Tuning a minibinder against a phage DNA methyltransferase

How does a small helical protein cover a greasy surface while accommodating the polar groups scattered around it? That is the problem at this site on the DNA N-6-adenine-methyltransferase of Haemophilus phage HP1, where leucine, valine and proline lie beside serine, asparagine and lysine.

Target sequence: MMTKSNTKKSDKDLWATPWWVFHYAEQYFNIKFDLDTCAMEHNTKVKNFITPEQNTLTADWQGRYCWMNPPYSNPLPFVLRAISQSVLHNKTVVMLLNVDGSTKWFDMCVRNAKEIVYITNSRIPFINNETGEETDQNNKPQMLVLFEPKAPYGSLKSSYVSLHEMKEKGMLQ

Starting binder, 64 residues: GEEARKARYARLTKRFNEVFAAAVKVYEDMVANGGPKWPGFDAKLYTDQMDEILELLKQIRALL

Folding the sequences together gives this model.
Amino acid sequence: MMTKSNTKKSDKDLWATPWWVFHYAEQYFNIKFDLDTCAMEHNTKVKNFITPEQNTLTADWQGRYCWMNPPYSNPLPFVLRAISQSVLHNKTVVMLLNVDGSTKWFDMCVRNAKEIVYITNSRIPFINNETGEETDQNNKPQMLVLFEPKAPYGSLKSSYVSLHEMKEKGMLQ
Amino acid sequence: GEEARKARYARLTKRFNEVFAAAVKVYEDMVANGGPKWPGFDAKLYTDQMDEILELLKQIRALL
Repeated sequence: MMTKSNTKKSDKDLWATPWWVFHYAEQYFNIKFDLDTCAMEHNTKVKNFITPEQNTLTADWQGRYCWMNPPYSNPLPFVLRAISQSVLHNKTVVMLLNVDGSTKWFDMCVRNAKEIVYITNSRIPFINNETGEETDQNNKPQMLVLFEPKAPYGSLKSSYVSLHEMKEKGMLQ
Repeated sequence: GEEARKARYARLTKRFNEVFAAAVKVYEDMVANGGPKWPGFDAKLYTDQMDEILELLKQIRALL
């Protein structure tokens, strides 16, 4: 049976986030992630993770500091899931999303996030899970979106990091 | 006071749980049937559900 909320249906589903993106997020936000909300065993960034079959839109999130790289074909329910986990369950959630300013889910990020970090001057070179090689076919810029408990509605801080700086800082450990 | 705030929080949270579960069902049916071009996908309902969820979360946040 197809897992509805976490199903990867495109070539993008074969792509992994480089570890230095994840490490940068931990360093920048001063967080140690304890749950990967959208992962499989082979690509999880955190030992504790939620699979497509378990379905992050319905499963209990067993973590306080959550990393979320959701399916990109329809991010809206995942954005709302992250916001609700923050508001209702006192969780800190960092999402990795495309920047797409005209979409409803982007507007929801702007209204509800404590901080958005825009990645500038290049695009994340996602990694092919089968070959381990980076791609140059990423056609959209990305952002890190922080949802924090008790952040006031409409209190967004916008921040910027070049891809080069993100990589340098994320590779230092 | 505090009892009225708690009662409103409980009402909003109950409604949130109901609407979110319903919206997830709509989303999952759409995915199972080939995506947003599926003729059975009620995009207007889905959009209305998502708008209500966001408004509910905004109101809940204001009580915290």

All structures and outcomes here are computed, so read them as plausible estimates that no experiment has checked. Each variant is made from, and compared with, the baseline: the best design so far.

1. Q: Y27, on the binder's first helix, rests against target L57, N74, P77 and F78. How does Y27→F affect the bound state? A: It is predicted to be slightly stabilised, and this becomes the baseline. Phenylalanine keeps the same partners, suggesting that the ring does the packing without needing a hydroxyl.

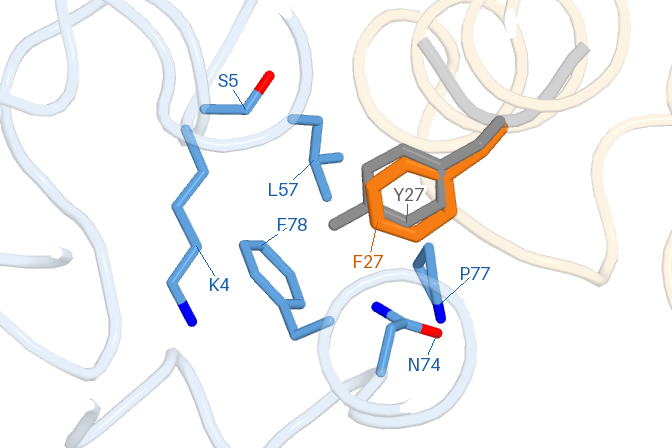
Y27→F, with the old side chain gray, the new one orange, and target residues including L57, N74, P77 and F78 blue. Each close-up shows one of several predicted models, with close polar atoms joined by dashes; only those that persist from model to model count as bonds in the text.

2. Q: F16, also on the first helix, contacts target S84 and L88. Is the F16→Y variant worse at binding than the baseline? A: No, it is predicted to be equivalent, and F16 stays. Tyrosine keeps both contacts and hydrogen-bonds to S84, perhaps only repaying the cost of leaving water.

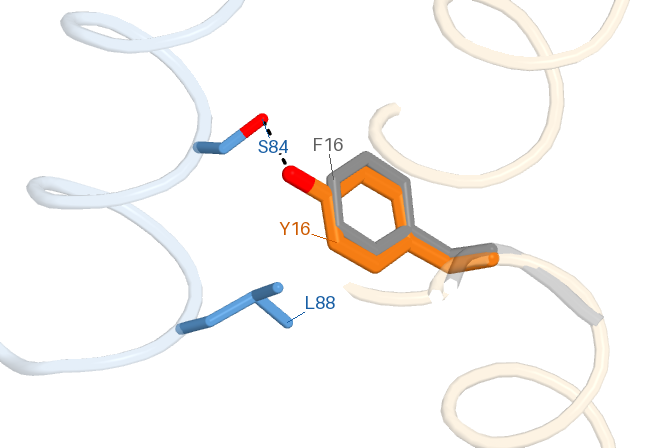
F16→Y beside target S84 and L88.

3. Q: First-helix V24 sits against target L57, while A32 grazes target T3. What do V24→W and A32→K do to affinity? A: They lower predicted affinity sharply and are dropped. Tryptophan meets target L57 and T58 and hydrogen-bonds to the former's backbone, while lysine finds no lasting partner. Binder F20 loses target L80 and R81, so the bulky indole may disrupt neighbouring packing, though neither swap is tested alone.

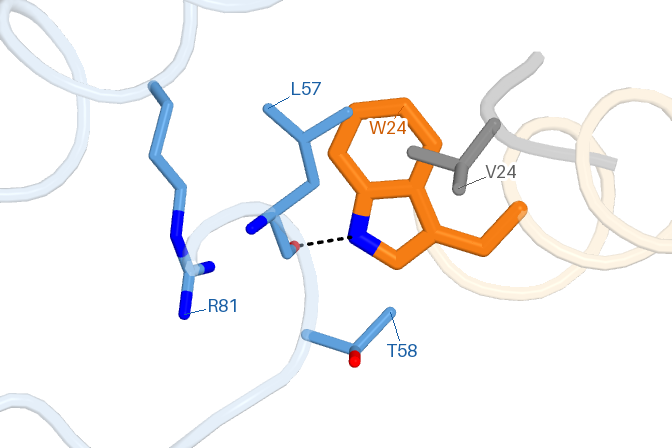
V24→W beside target L57, T58 and R81.

4. Q: First-helix T13 only brushes target L88. Does T13→W leave binding intact? A: No, modelled binding is badly impaired, so T13 stays. Tryptophan settles against target L88, but binder I60 loses that partner, binder L57 loses target V87, and binder R61 loses its hydrogen bond to target N112. The ring probably crowds out the second helix.

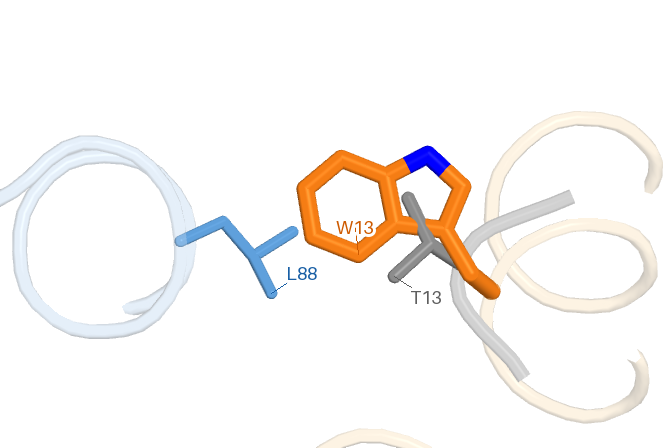
T13→W beside target L88.

5. Q: Second-helix A62 makes no lasting target contact. Does A62→K strengthen, weaken or preserve binding? A: Preserves it, by this prediction, and the baseline stands. Lysine also stays clear of the target, which probably explains the tolerance, although binder L57 and R61 shed some packing.

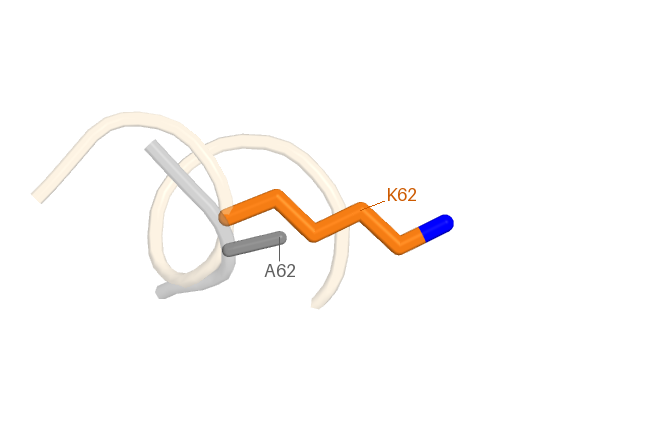
A62→K, with no target residue near enough to draw.

6. Q: On the second helix, Y46 skims target L76 and P77, and M50 lies against target L76 and L80. What do Y46→S and M50→W do to affinity? A: Predicted affinity falls steeply, and both are discarded. Serine has no stable contact, while tryptophan touches all three residues. The binder shifts, and its F27 loses target L57, N74 and P77. Tryptophan may act as a wedge, but removing tyrosine could also matter.

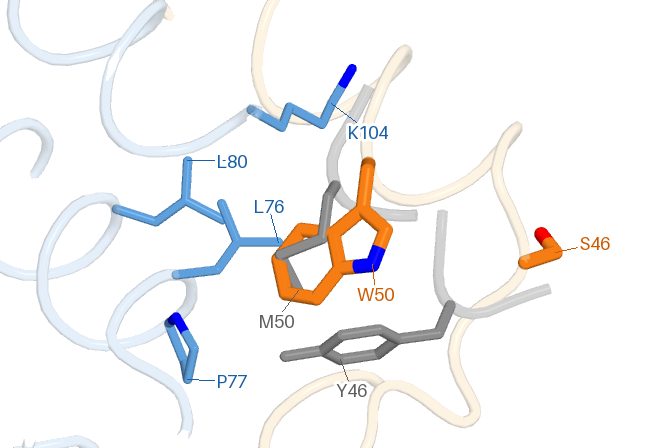
M50→W and Y46→S beside target L76, P77, L80 and K104.

7. Q: Binder F16 touches target S84 and L88, and binder F27 touches target L57, N74, P77 and F78. How do F16→H and F27→Y affect the bound state? A: It is predicted to be stabilised, and both carry forward. Histidine hydrogen-bonds to S84 and retains L88, while tyrosine keeps all its partners but F78. With Y27 restored, only H16 differs from the start, which points to histidine. Its compact, polar ring may suit this spot, since tyrosine made a similar bond without benefit.

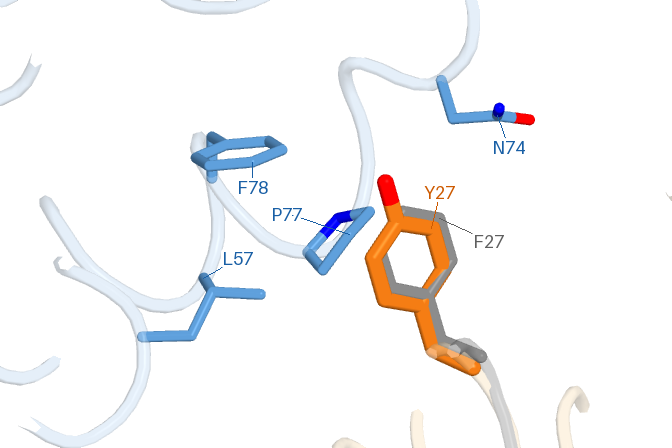
F27→Y beside target L57, N74, P77 and F78.

8. Q: R61, late in the second helix, hydrogen-bonds to target N112 and A151 and leans on target Y153. Is the R61→N variant worse at binding? A: No, it is computed to be equivalent, and R61 stays. Asparagine keeps the A151 backbone bond and touches target V87. A new salt bridge from binder E28 to target K4 may offset the losses.

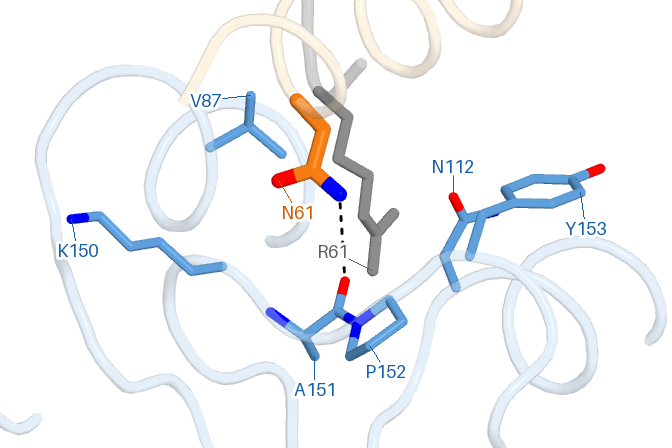
R61→N among target residues including V87, N112, A151 and Y153.

9. Q: First-helix E28 hydrogen-bonds to target N55, while binder M50 contacts target L76 and L80. What do E28→H and M50→A do to affinity? A: They raise predicted affinity, giving a new baseline. Histidine keeps the N55 bond, and alanine scarcely reaches the target. Binder Y46, T47 and L57 gain contacts with target L76, K104 and L88, respectively. Less bulk may let the second helix settle, but neither swap can be credited alone.

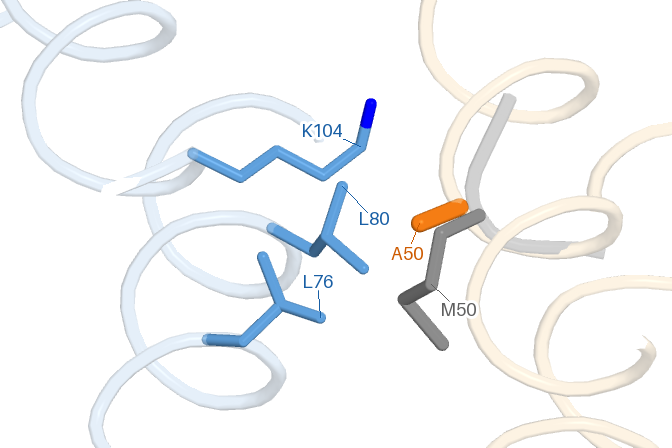
M50→A beside target L76, L80 and K104.

10. Q: First-helix N17 grazes target L88, and binder Y27 covers target L57, N74, P77 and F78. Do N17→D and Y27→F leave binding intact? A: Yes, predicted binding is essentially untouched, and neither is adopted. Both positions keep their contacts, suggesting that the new charge is peripheral and the hydroxyl dispensable.

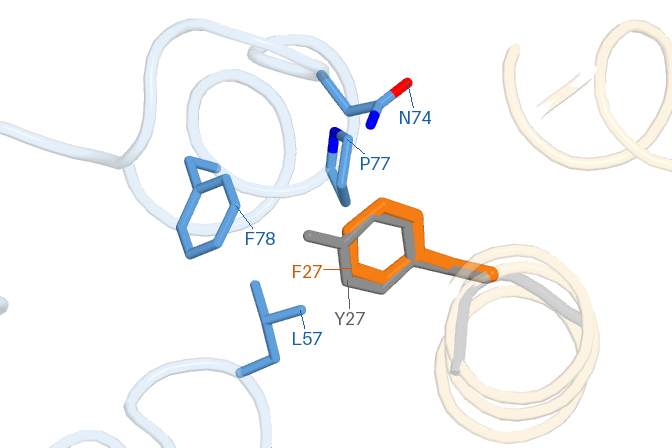
Y27→F beside target L57, N74, P77 and F78.

11. Q: First-helix F20 rests on target L80 and R81, while binder Y27 occupies the patch around target P77. Do F20→M and Y27→F strengthen, weaken or preserve binding? A: They preserve it, as modelled, and the baseline stands. Methionine retains only L80, and phenylalanine lacks tyrosine's contact with target F78. Binder R61 gains target A151 and P152, possibly compensating.

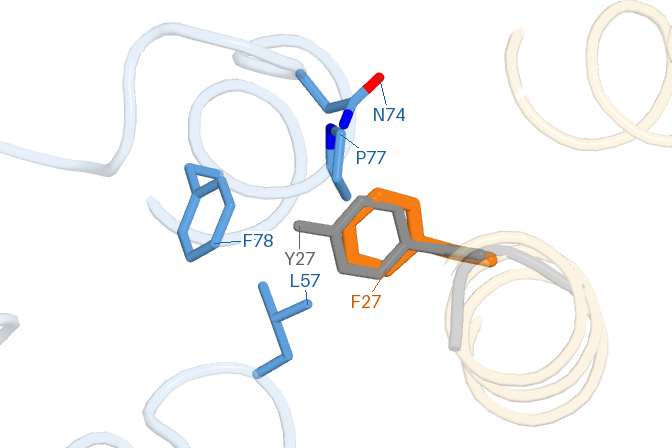
Y27→F with target L57, N74, P77 and F78.

12. Q: Binder F20 contacts target L80 and R81, and the binder's second-helix L57 nestles among target I83, S84, V87 and L88. What do F20→N and L57→T do to affinity? A: Predicted affinity holds steady, and neither is kept. Asparagine makes only glancing contact, while threonine retains I83 and V87. New hydrogen bonds, from binder Y9 to the target's L88 backbone and binder Y27 to target K9, may balance the lost packing.

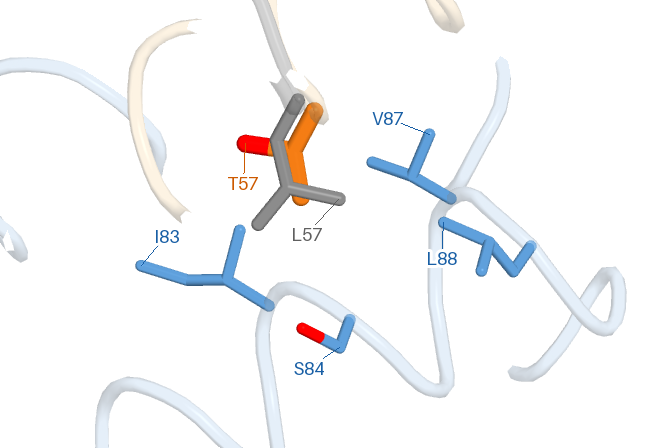
Binder L57→T beside target I83, S84, V87 and L88.

13. Q: Binder H28 hydrogen-bonds to target N55, and binder Y46 touches target L76. How do H28→L and Y46→F affect the bound state? A: Its predicted stability is unaltered, as is the baseline. Leucine gives up the bond, while phenylalanine reaches target P77 as well as L76. Either the bond is worth little or other contacts make up for it.

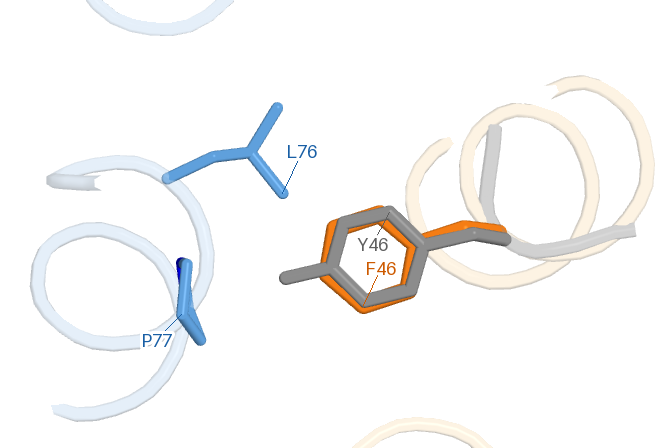
Y46→F beside target L76 and P77.

14. Q: On the second helix, A50 brushes target L76, L80 and K104, and I60 meets target V87 and L88. Is the variant with A50→V and I60→V worse at binding? A: No, it is predicted to be equivalent, and is set aside. V50 engages L76 and L80, and V60 keeps both partners. Binder Y46 and T47 lose their packing, so the changes may simply trade contacts.

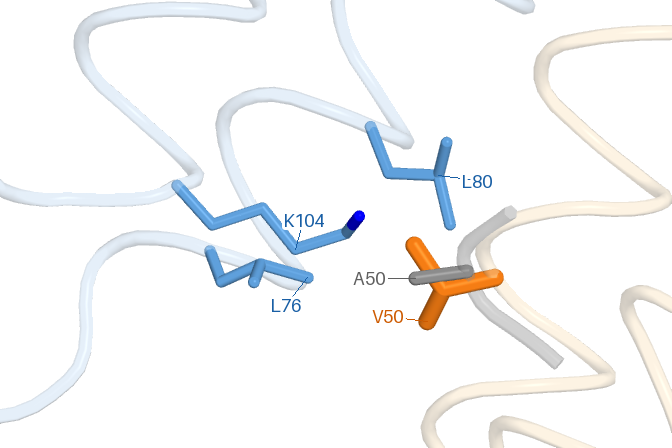
A50→V beside target L76, L80 and K104.

15. Q: G35, in a binder loop, has no regular partner, while binder L57 contacts target I83, S84, V87 and L88. What do G35→E and L57→Y do to affinity? A: They greatly lower computed affinity and are dropped. Glutamate remains unengaged. Tyrosine hydrogen-bonds to the target's L80 backbone but loses V87 and L88, and binder H16 loses its S84 bond. An oversized ring is a likely cause, though the pairing leaves that unproven.

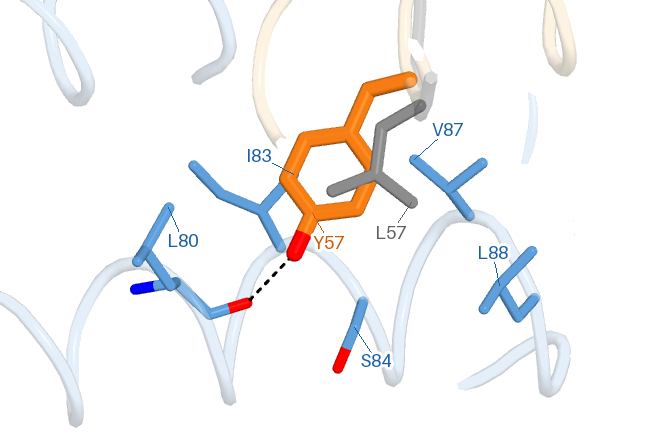
Binder L57→Y beside target L80, I83, S84, V87 and L88.

16. Q: Binder T13 skims target L88, while binder H16 touches L88 and hydrogen-bonds to target S84. Do T13→V and H16→I leave binding intact? A: Yes, modelled binding is about the same, and the baseline stays. Valine still skims L88, and isoleucine packs there without the S84 bond. New contacts from binder M30 and Y46 to target N74 may compensate.

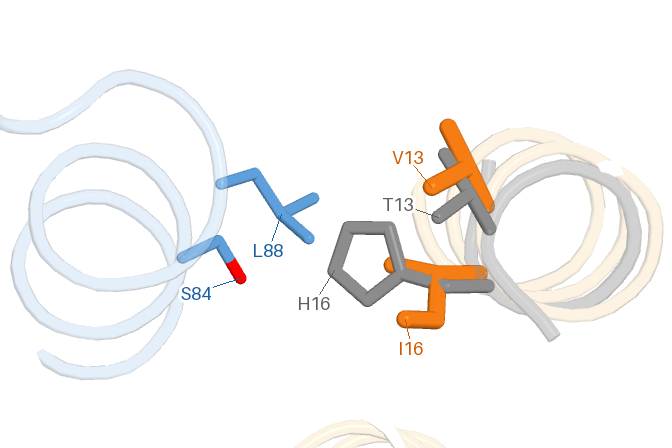
H16→I and T13→V beside target S84 and L88.

17. Q: Binder Y27 still lies against target L57, N74, P77 and F78. Does Y27→F alone strengthen, weaken or preserve this baseline's binding? A: Preserves it, by this prediction, so Y27 stays. Phenylalanine keeps all but F78. The contacts do not clearly explain why its earlier slight advantage disappears.

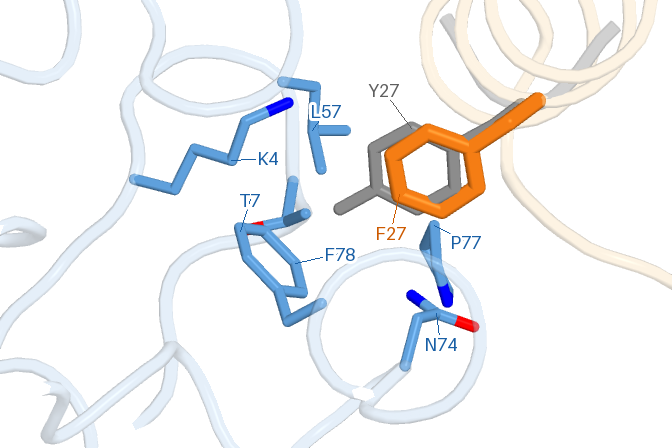
Y27→F among target residues including L57, N74, P77 and F78.

The best design overall is variant 9, which carries F16→H, E28→H and M50→A. It is predicted to bind far better than the start, with a confidently modelled interface.

Final sequence: GEEARKARYARLTKRHNEVFAAAVKVYHDMVANGGPKWPGFDAKLYTDQADEILELLKQIRALL

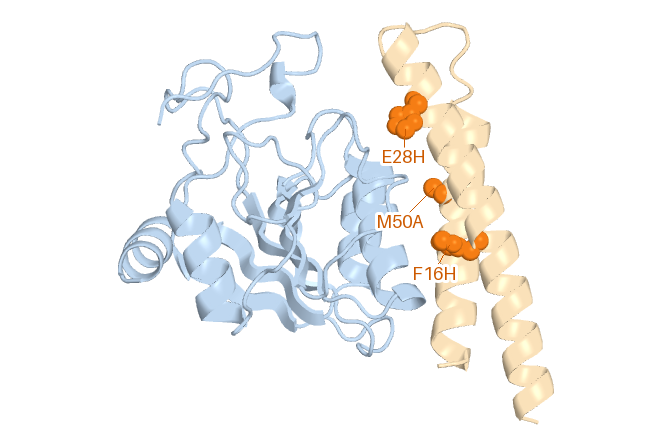
The final complex, with the target pale blue, the binder pale orange, and side chains that differ from the start as orange spheres.

What does this target want? The predictions favor well-fitted hydrophobic packing with polar partners around it. On the binder's first helix, that means histidine at 16 beside target S84 and L88, compact valine at 24, and tyrosine or phenylalanine at 27 over target P77. Binder F20 covers target L80 and H28 bonds to target N55, although both can be replaced in paired swaps.

On the second helix, aliphatic I53, L54, L57 and I60 cover the target surface from L80 to L88, with small alanine or valine suiting position 50. Binder D51 pairs with target K104, though it is never varied, and position 61 accepts arginine or asparagine as a hydrogen-bond donor.

Above all, the predictions favor avoiding excess bulk. Tryptophan at binder position 13 fares poorly, as do the paired variants with tryptophan at 24 or 50 or tyrosine at 57. Each makes a new local contact while established ones disappear elsewhere.